# Side-chain swaps in a minibinder against a Geotalea plasmid stabilization protein

The site on this plasmid stabilization system protein from Geotalea uraniireducens posed a mixed chemical problem. A binder had to satisfy the backbone of an exposed strand, cover hydrophobic side chains on the neighboring helices, and accommodate the charged and polar groups around them.

Target sequence: MNKSMKIRFFPSAEAELQDAVNYFNSQCEGLGFEFAAEIQRTIERIISNPEAWTKLSVYCHRCRTKRFPHAVIYYIENNLLFVVSIMHMKREPNSWRTYLPPHKQ

Starting binder sequence: MEEELKAFISEFPPSVVEEALKELEKLSKRRGRRNARFLFLYIPILVTREARKQGFNYTLEFTLKN

Modelled complex:
């Protein structure tokens, strides 16, 4: 698909992505780079079909990575893809909700 | 991909970009050339982090094509 979309990370998702990249690089040299590449591929899957993935609330969806135990929590508004969380799936399932204003939770 | 990355980087001061690329170069030397293929999202992460270290307030935002 020849779609393009602007991507904006919430500060929470940015921090989570940085932390995971650092963690994986500490476990195996270069693994954090593979994690970042997998997040990018997951975002590309979202852009291809934004409504195809598990709906968590009125606004938010979850798309799981294929190679890691993480999921991208996101919503789309005004042709912007907002990445709310890069969430390890063993975390409390609703932990991402506190990152959002009440009306988007 | 390469064009989106260049556009993203152009939004930052040269001092930020230079420091972020120094860090990337150190990492690439340890991993060899094939590591360059997965750097698309990682370069924005490095550049944004370096910008914050230098006192700039940037949001991690960029454009992807599918």

The 66-residue binder began with its C-terminal strand paired to the target's strand and its third helix lying across target F9, L17 and F33. All structures and outcomes came from a predictive model, and nothing was measured in a laboratory. Each candidate was built from, and compared with, the best design so far, called the reference. All swaps were in the binder.

## 1. R30S/R52E

R30S/R52E left predicted affinity about the same, and the starting design remained the reference. Loop residue 30 gave up most of its contact with target E29. In the third helix, E52 replaced a salt bridge to target E14 with a like-charge pairing. Either that bridge mattered little or the two swaps offset each other.

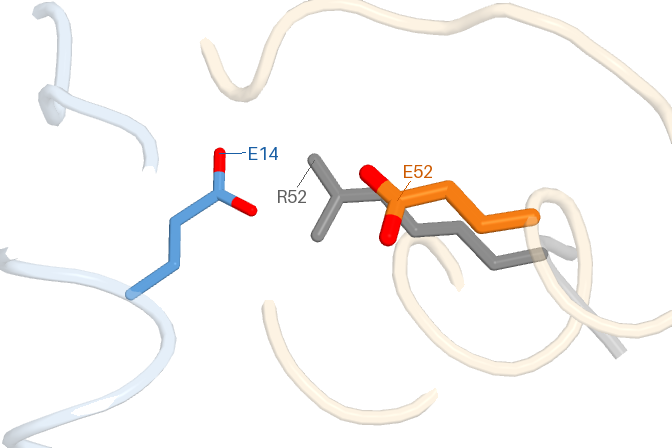
R52E beside target E14, with the old side chain gray, the new one orange and target residues blue. The close-ups each come from a single predicted structure, whose polar contacts are dashed; the description keeps to bonds found in a majority of the models.

## 2. S28G/L60V

With S28G/L60V, predicted affinity was much higher, and this candidate became the reference. Both positions lay in loops. G28 only grazed the target, while V60 lost the backbone hydrogen bond and packing that leucine had made with target F9. Binder L27, however, gained contacts with target V21 and N25. Glycine's flexibility may have let this region settle, but neither swap was tested alone.

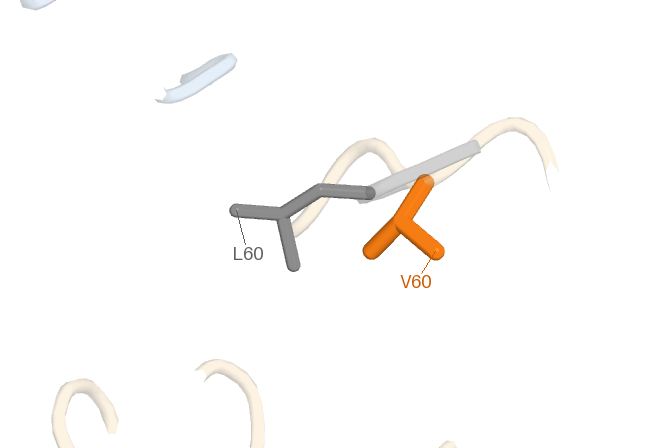
L60V, with the old binder laid onto the new pose and no target residue near enough to draw.

## 3. R30G

R30G was predicted to improve binding and was carried forward. The arginine had rested against target F33, which glycine scarcely reached. Instead, binder R33 met that ring, binder R37 packed against target Q40, and binder L41 reached target A36. A more flexible loop plausibly helped seat the following helix.

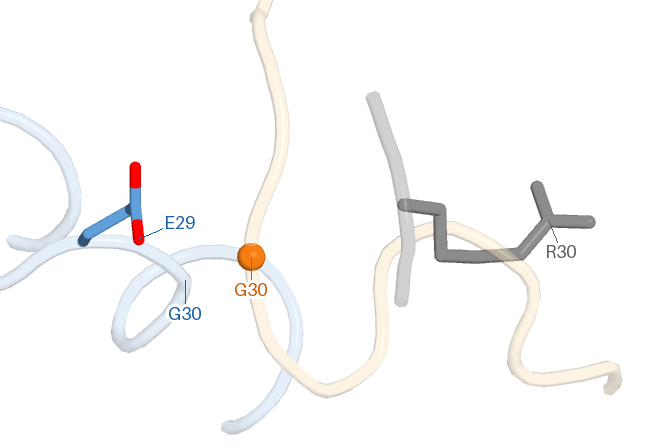
R30G near target E29 and G30, with the old binder overlaid on the new pose.

## 4. R37K

R37K lowered predicted affinity and was not kept. From the third helix, arginine had lain along target A37, Q40, R41 and E44, forming a salt bridge with E44 despite the nearby positive charge of R41. Lysine made only a backbone hydrogen bond to target Q40. Charge alone apparently could not replace arginine's reach and broad guanidinium group.

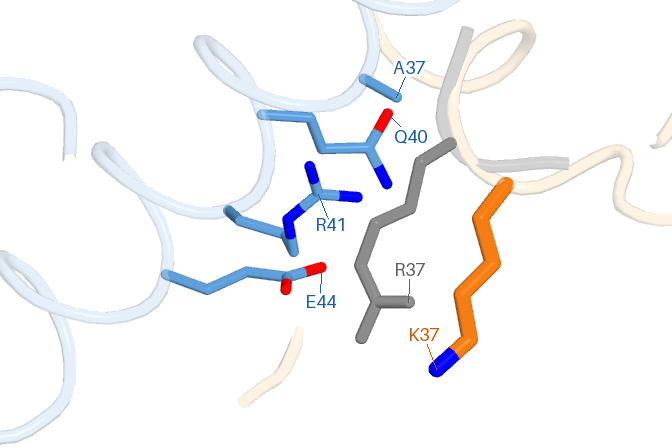
R37K beside target A37, Q40, R41 and E44.

## 5. K65S

The K65S candidate was expected to be a weaker binder, so the reference stood. Lysine and serine both contacted target S4 from the binder's strand, leaving no local explanation. Farther away, binder R37 lost its packing against target A37 and R41.

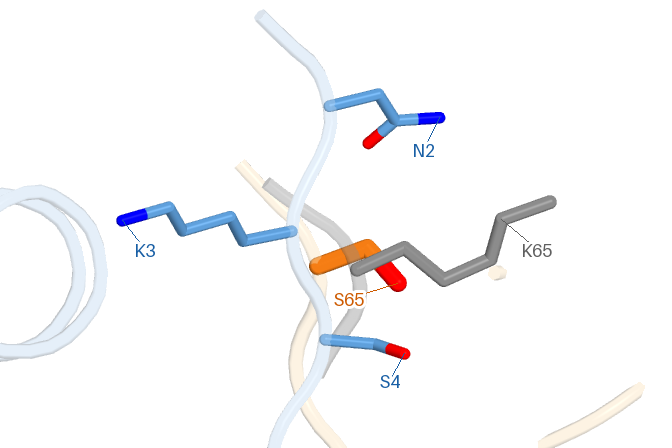
K65S near target N2, K3 and S4.

## 6. L27H/I45V

L27H/I45V was predicted to impair binding severely and was dropped. In the second helix, H27 kept leucine's contact with target F33 and added target N25. In the third, V45 retained isoleucine's partners, target F9, E14 and L17. Binder R37 lost packing, but the responsible swap could not be identified from this pair.

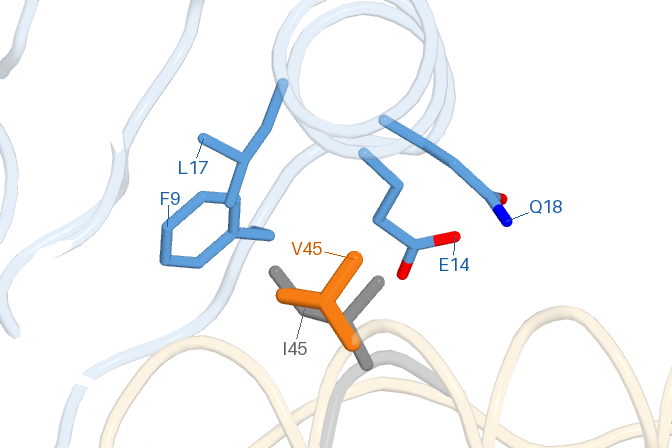
I45V among target F9, E14, L17 and Q18.

## 7. L27H

L27H alone made the design far less likely to bind, by the model, and the reference was retained. Histidine again touched target N25 and F33, while binder R33 and R37 lost packing. The polar ring may have suited target F33 less well than leucine in this pose. This swap was enough to account for the preceding loss, leaving the effect of I45V unresolved.

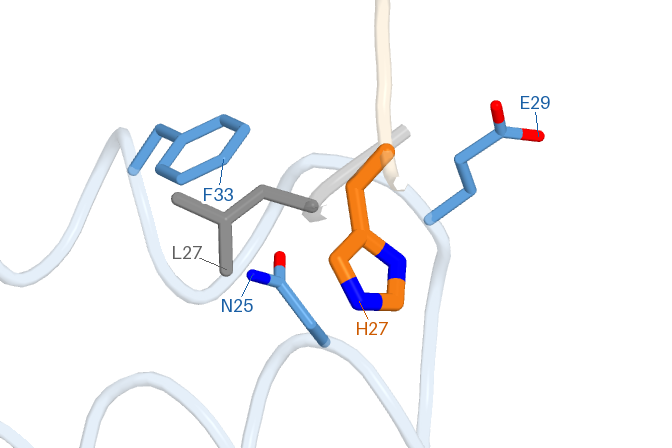
L27H near target N25, E29 and F33, with the old binder superimposed on the new pose.

## 8. F38W/L64S

Predicted affinity fell sharply with F38W/L64S, which was discarded. In the third helix, W38 still covered target F33 and A36 and added target A37. On the strand, S64 kept the backbone pairing with target M5 and hydrogen-bonded to target Q40, but lost leucine's contact with target I47. Poorer hydrophobic burial was a plausible cause, although tryptophan's bulk could also have contributed.

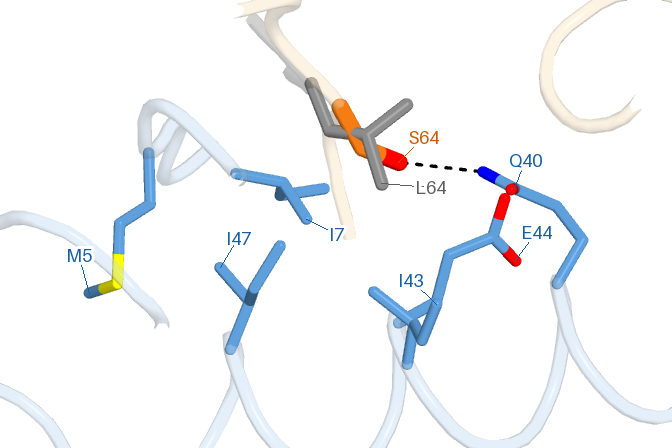
L64S among target M5, I7, Q40, I43, E44 and I47.

## 9. R37H/R49Q

R37H/R49Q was expected to be a much weaker binder and was set aside. H37 lost the salt bridge to target E44. Farther along the same helix, Q49 gave up arginine's salt bridge to target E14 and hydrogen bond to target Q18. Both shorter side chains hardly reached the target, so either loss could have mattered.

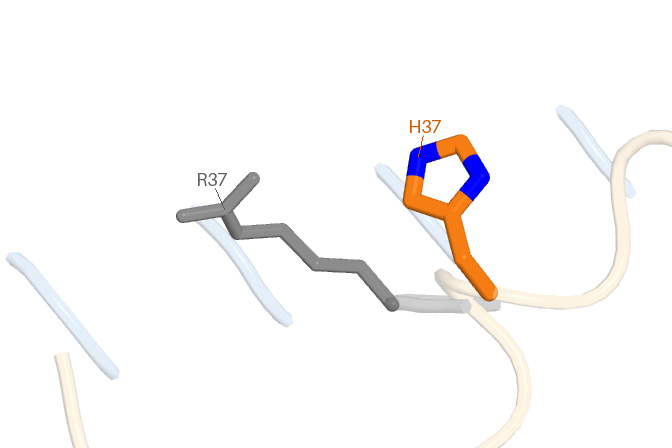
R37H, with the old binder laid onto the new pose and no target residue within drawing range.

## 10. G28N/F38L

G28N/F38L was predicted to impair binding, and the reference did not change. Loop position 28 remained marginal to target F33. L38 kept contact with that ring but lost target A36, and binder R37 again lost packing. Reduced coverage or a less flexible loop could have been responsible.

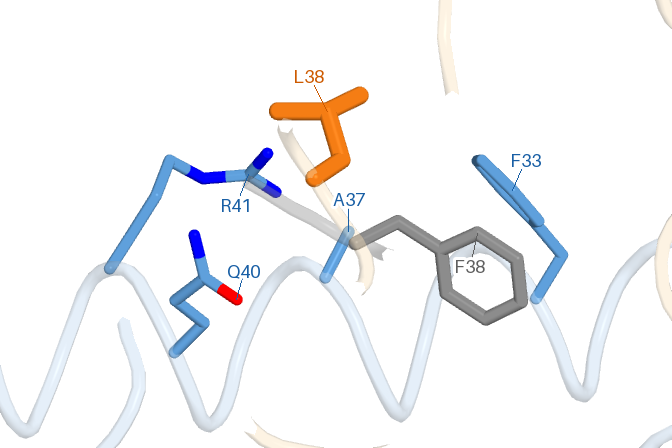
F38L near target F33, A37, Q40 and R41, with the old binder overlaid on the new pose.

## 11. F38K

F38K gave a lower predicted affinity and was not adopted. Like leucine, lysine touched target F33 but not A36, and binder R33 and R37 lost packing. Phenylalanine probably fitted this nonpolar patch better than a flexible, charged chain did.

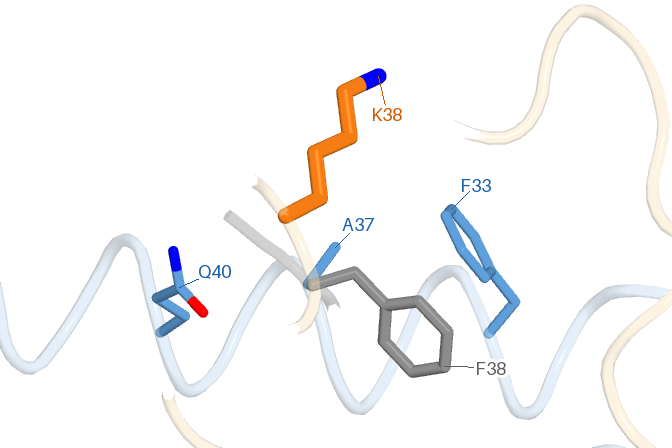
F38K near target F33, A37 and Q40, with the old binder superimposed on the new pose.

## 12. L41P/P44A

L41P/P44A was more likely to bind, by the model, and became the reference. L41 had contacted target F9, L17, A36, I39 and Q40, whereas P41 sat against target F9, Q40 and I43. Position 44 made no consistent contact as either residue.

Proline lacks a backbone NH and disrupts helices, so moving it earlier may have reshaped the third helix, though the swaps were not separated. Binder L39 now covered target F33, A36 and A37, while binder F38 sat at the margin. Binder R37 traded packing for a backbone hydrogen bond to target Q40.

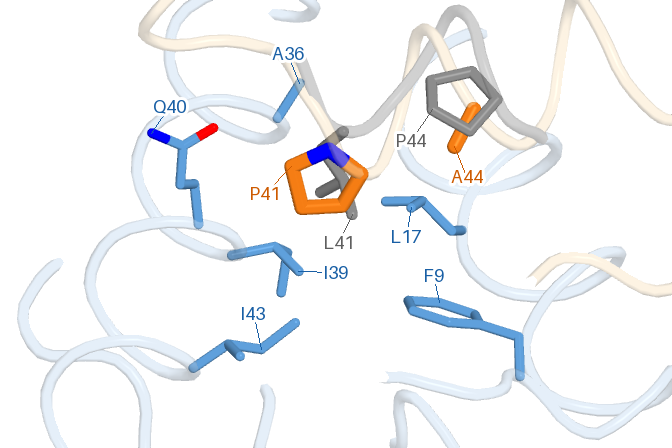
L41P/P44A with target F9, L17, A36, I39, Q40 and I43.

## 13. L27H/K65S

L27H/K65S left predicted affinity essentially unchanged and did not replace the reference. H27 lost target V21 and the backbone hydrogen bond to target N25, but gained a hydrogen bond to target E29. S65 still touched target S4. Each swap had been unfavorable on the previous reference, so their costs apparently depended on context; here the new hydrogen bond may have compensated.

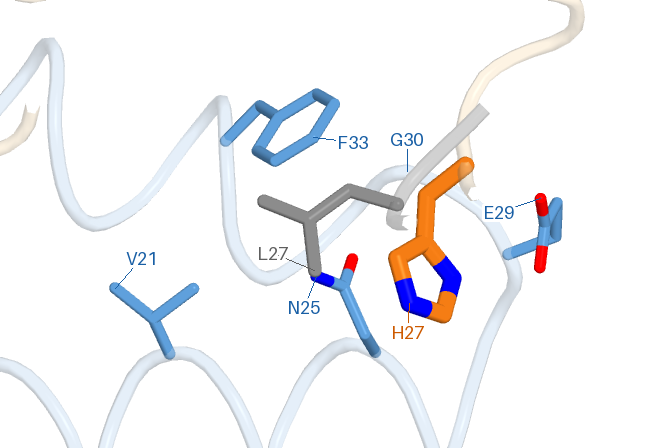
L27H among target V21, N25, E29, G30 and F33.

## 14. F38K/L39Q

F38K/L39Q made predicted affinity much lower and was rejected. Position 38 stayed peripheral, and Q39 retained leucine's contacts with target F33, A36 and A37. Placing a polar amide on that nonpolar patch was probably costly, but F38K had already been unfavorable alone and may have contributed.

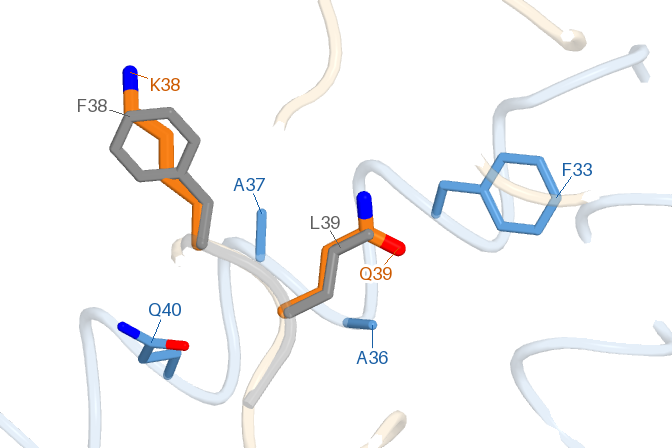
F38K/L39Q beside target F33, A36, A37 and Q40.

## 15. L27F/R49Y

The L27F/R49Y candidate was less likely to bind, by the model, and the reference was kept. Like histidine, F27 contacted target N25, E29 and F33 and lost V21, but its ring could not hydrogen-bond to E29. Y49 only brushed target Q18 and removed a positive charge near target E14. Either change could have explained the decline.

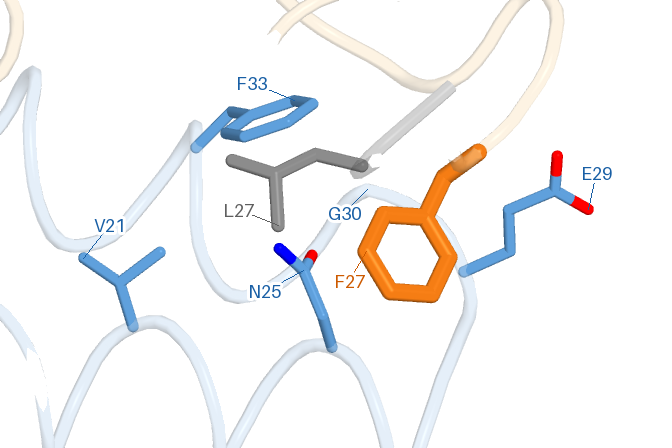
L27F among target V21, N25, E29, G30 and F33.

## 16. L39D/F62I

L39D/F62I was predicted to impair binding greatly and was not carried forward. No reliable pose emerged, so the new contacts were unknown. Aspartate put a charge where leucine had covered target F33, A36 and A37, and isoleucine removed the strand's aromatic ring that had lain against target I7 and F9. Both were plausible liabilities.

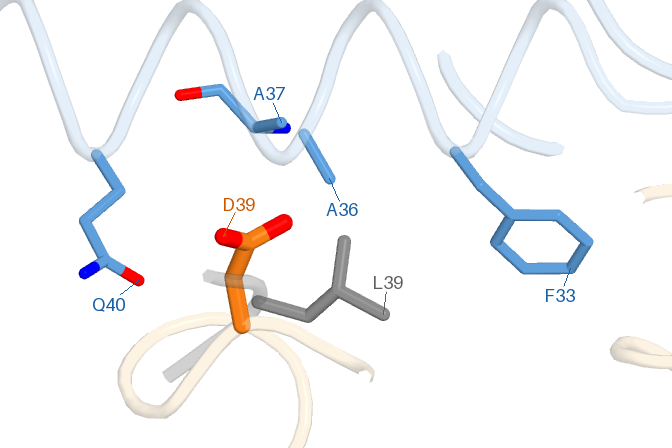
L39D with target F33, A36, A37 and Q40.

## The resulting design

Candidate 12 was the best overall, carrying S28G, R30G, L41P, P44A and L60V. Its interface was confidently modelled, and its predicted affinity was much higher than that of the starting design.

Final binder sequence: MEEELKAFISEFPPSVVEEALKELEKLGKGRGRRNARFLFPYIAILVTREARKQGFNYTVEFTLKN

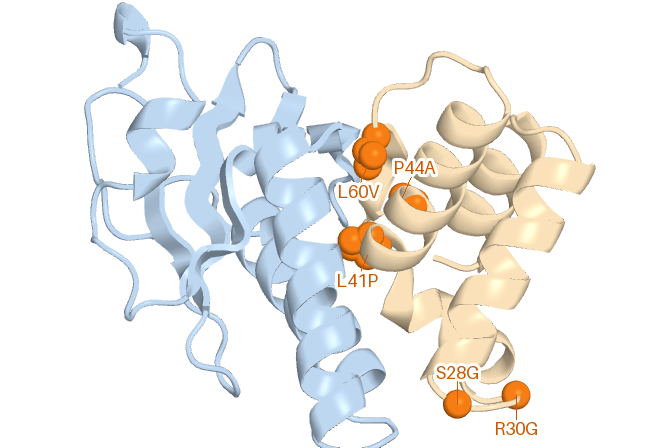
The final complex, with the target pale blue, the binder pale orange and side chains differing from the start as orange spheres.

## What the predictions favored

The predictions favored backbone pairing of binder V60, F62, L64 and N66 with target F9, I7, M5 and K3, respectively. Hydrophobic side chains backed this pairing, with F62 against target I7 and F9 and L64 against target I43 and I47. Binder E61 and R52 supplied salt bridges, to target K6 and R8 and to target E14, though the need for these was not established.

Across the target's helices, the preferred design placed leucines at binder positions 27 and 39 around target F33, with P41 and I45 against target F9. Glycines at 28 and 30 and the relocated proline accompanied the gains, probably through backbone shape; only R30G was isolated. Before the proline moved, arginine was favored over lysine at 37 and phenylalanine over lysine at 38.

The results argued against polar or charged side chains at binder positions 39 and 64, although that evidence came from paired swaps. Histidine at 27 and serine at 65 were tolerated only together on the final reference, so such swaps needed reassessment whenever the pose changed.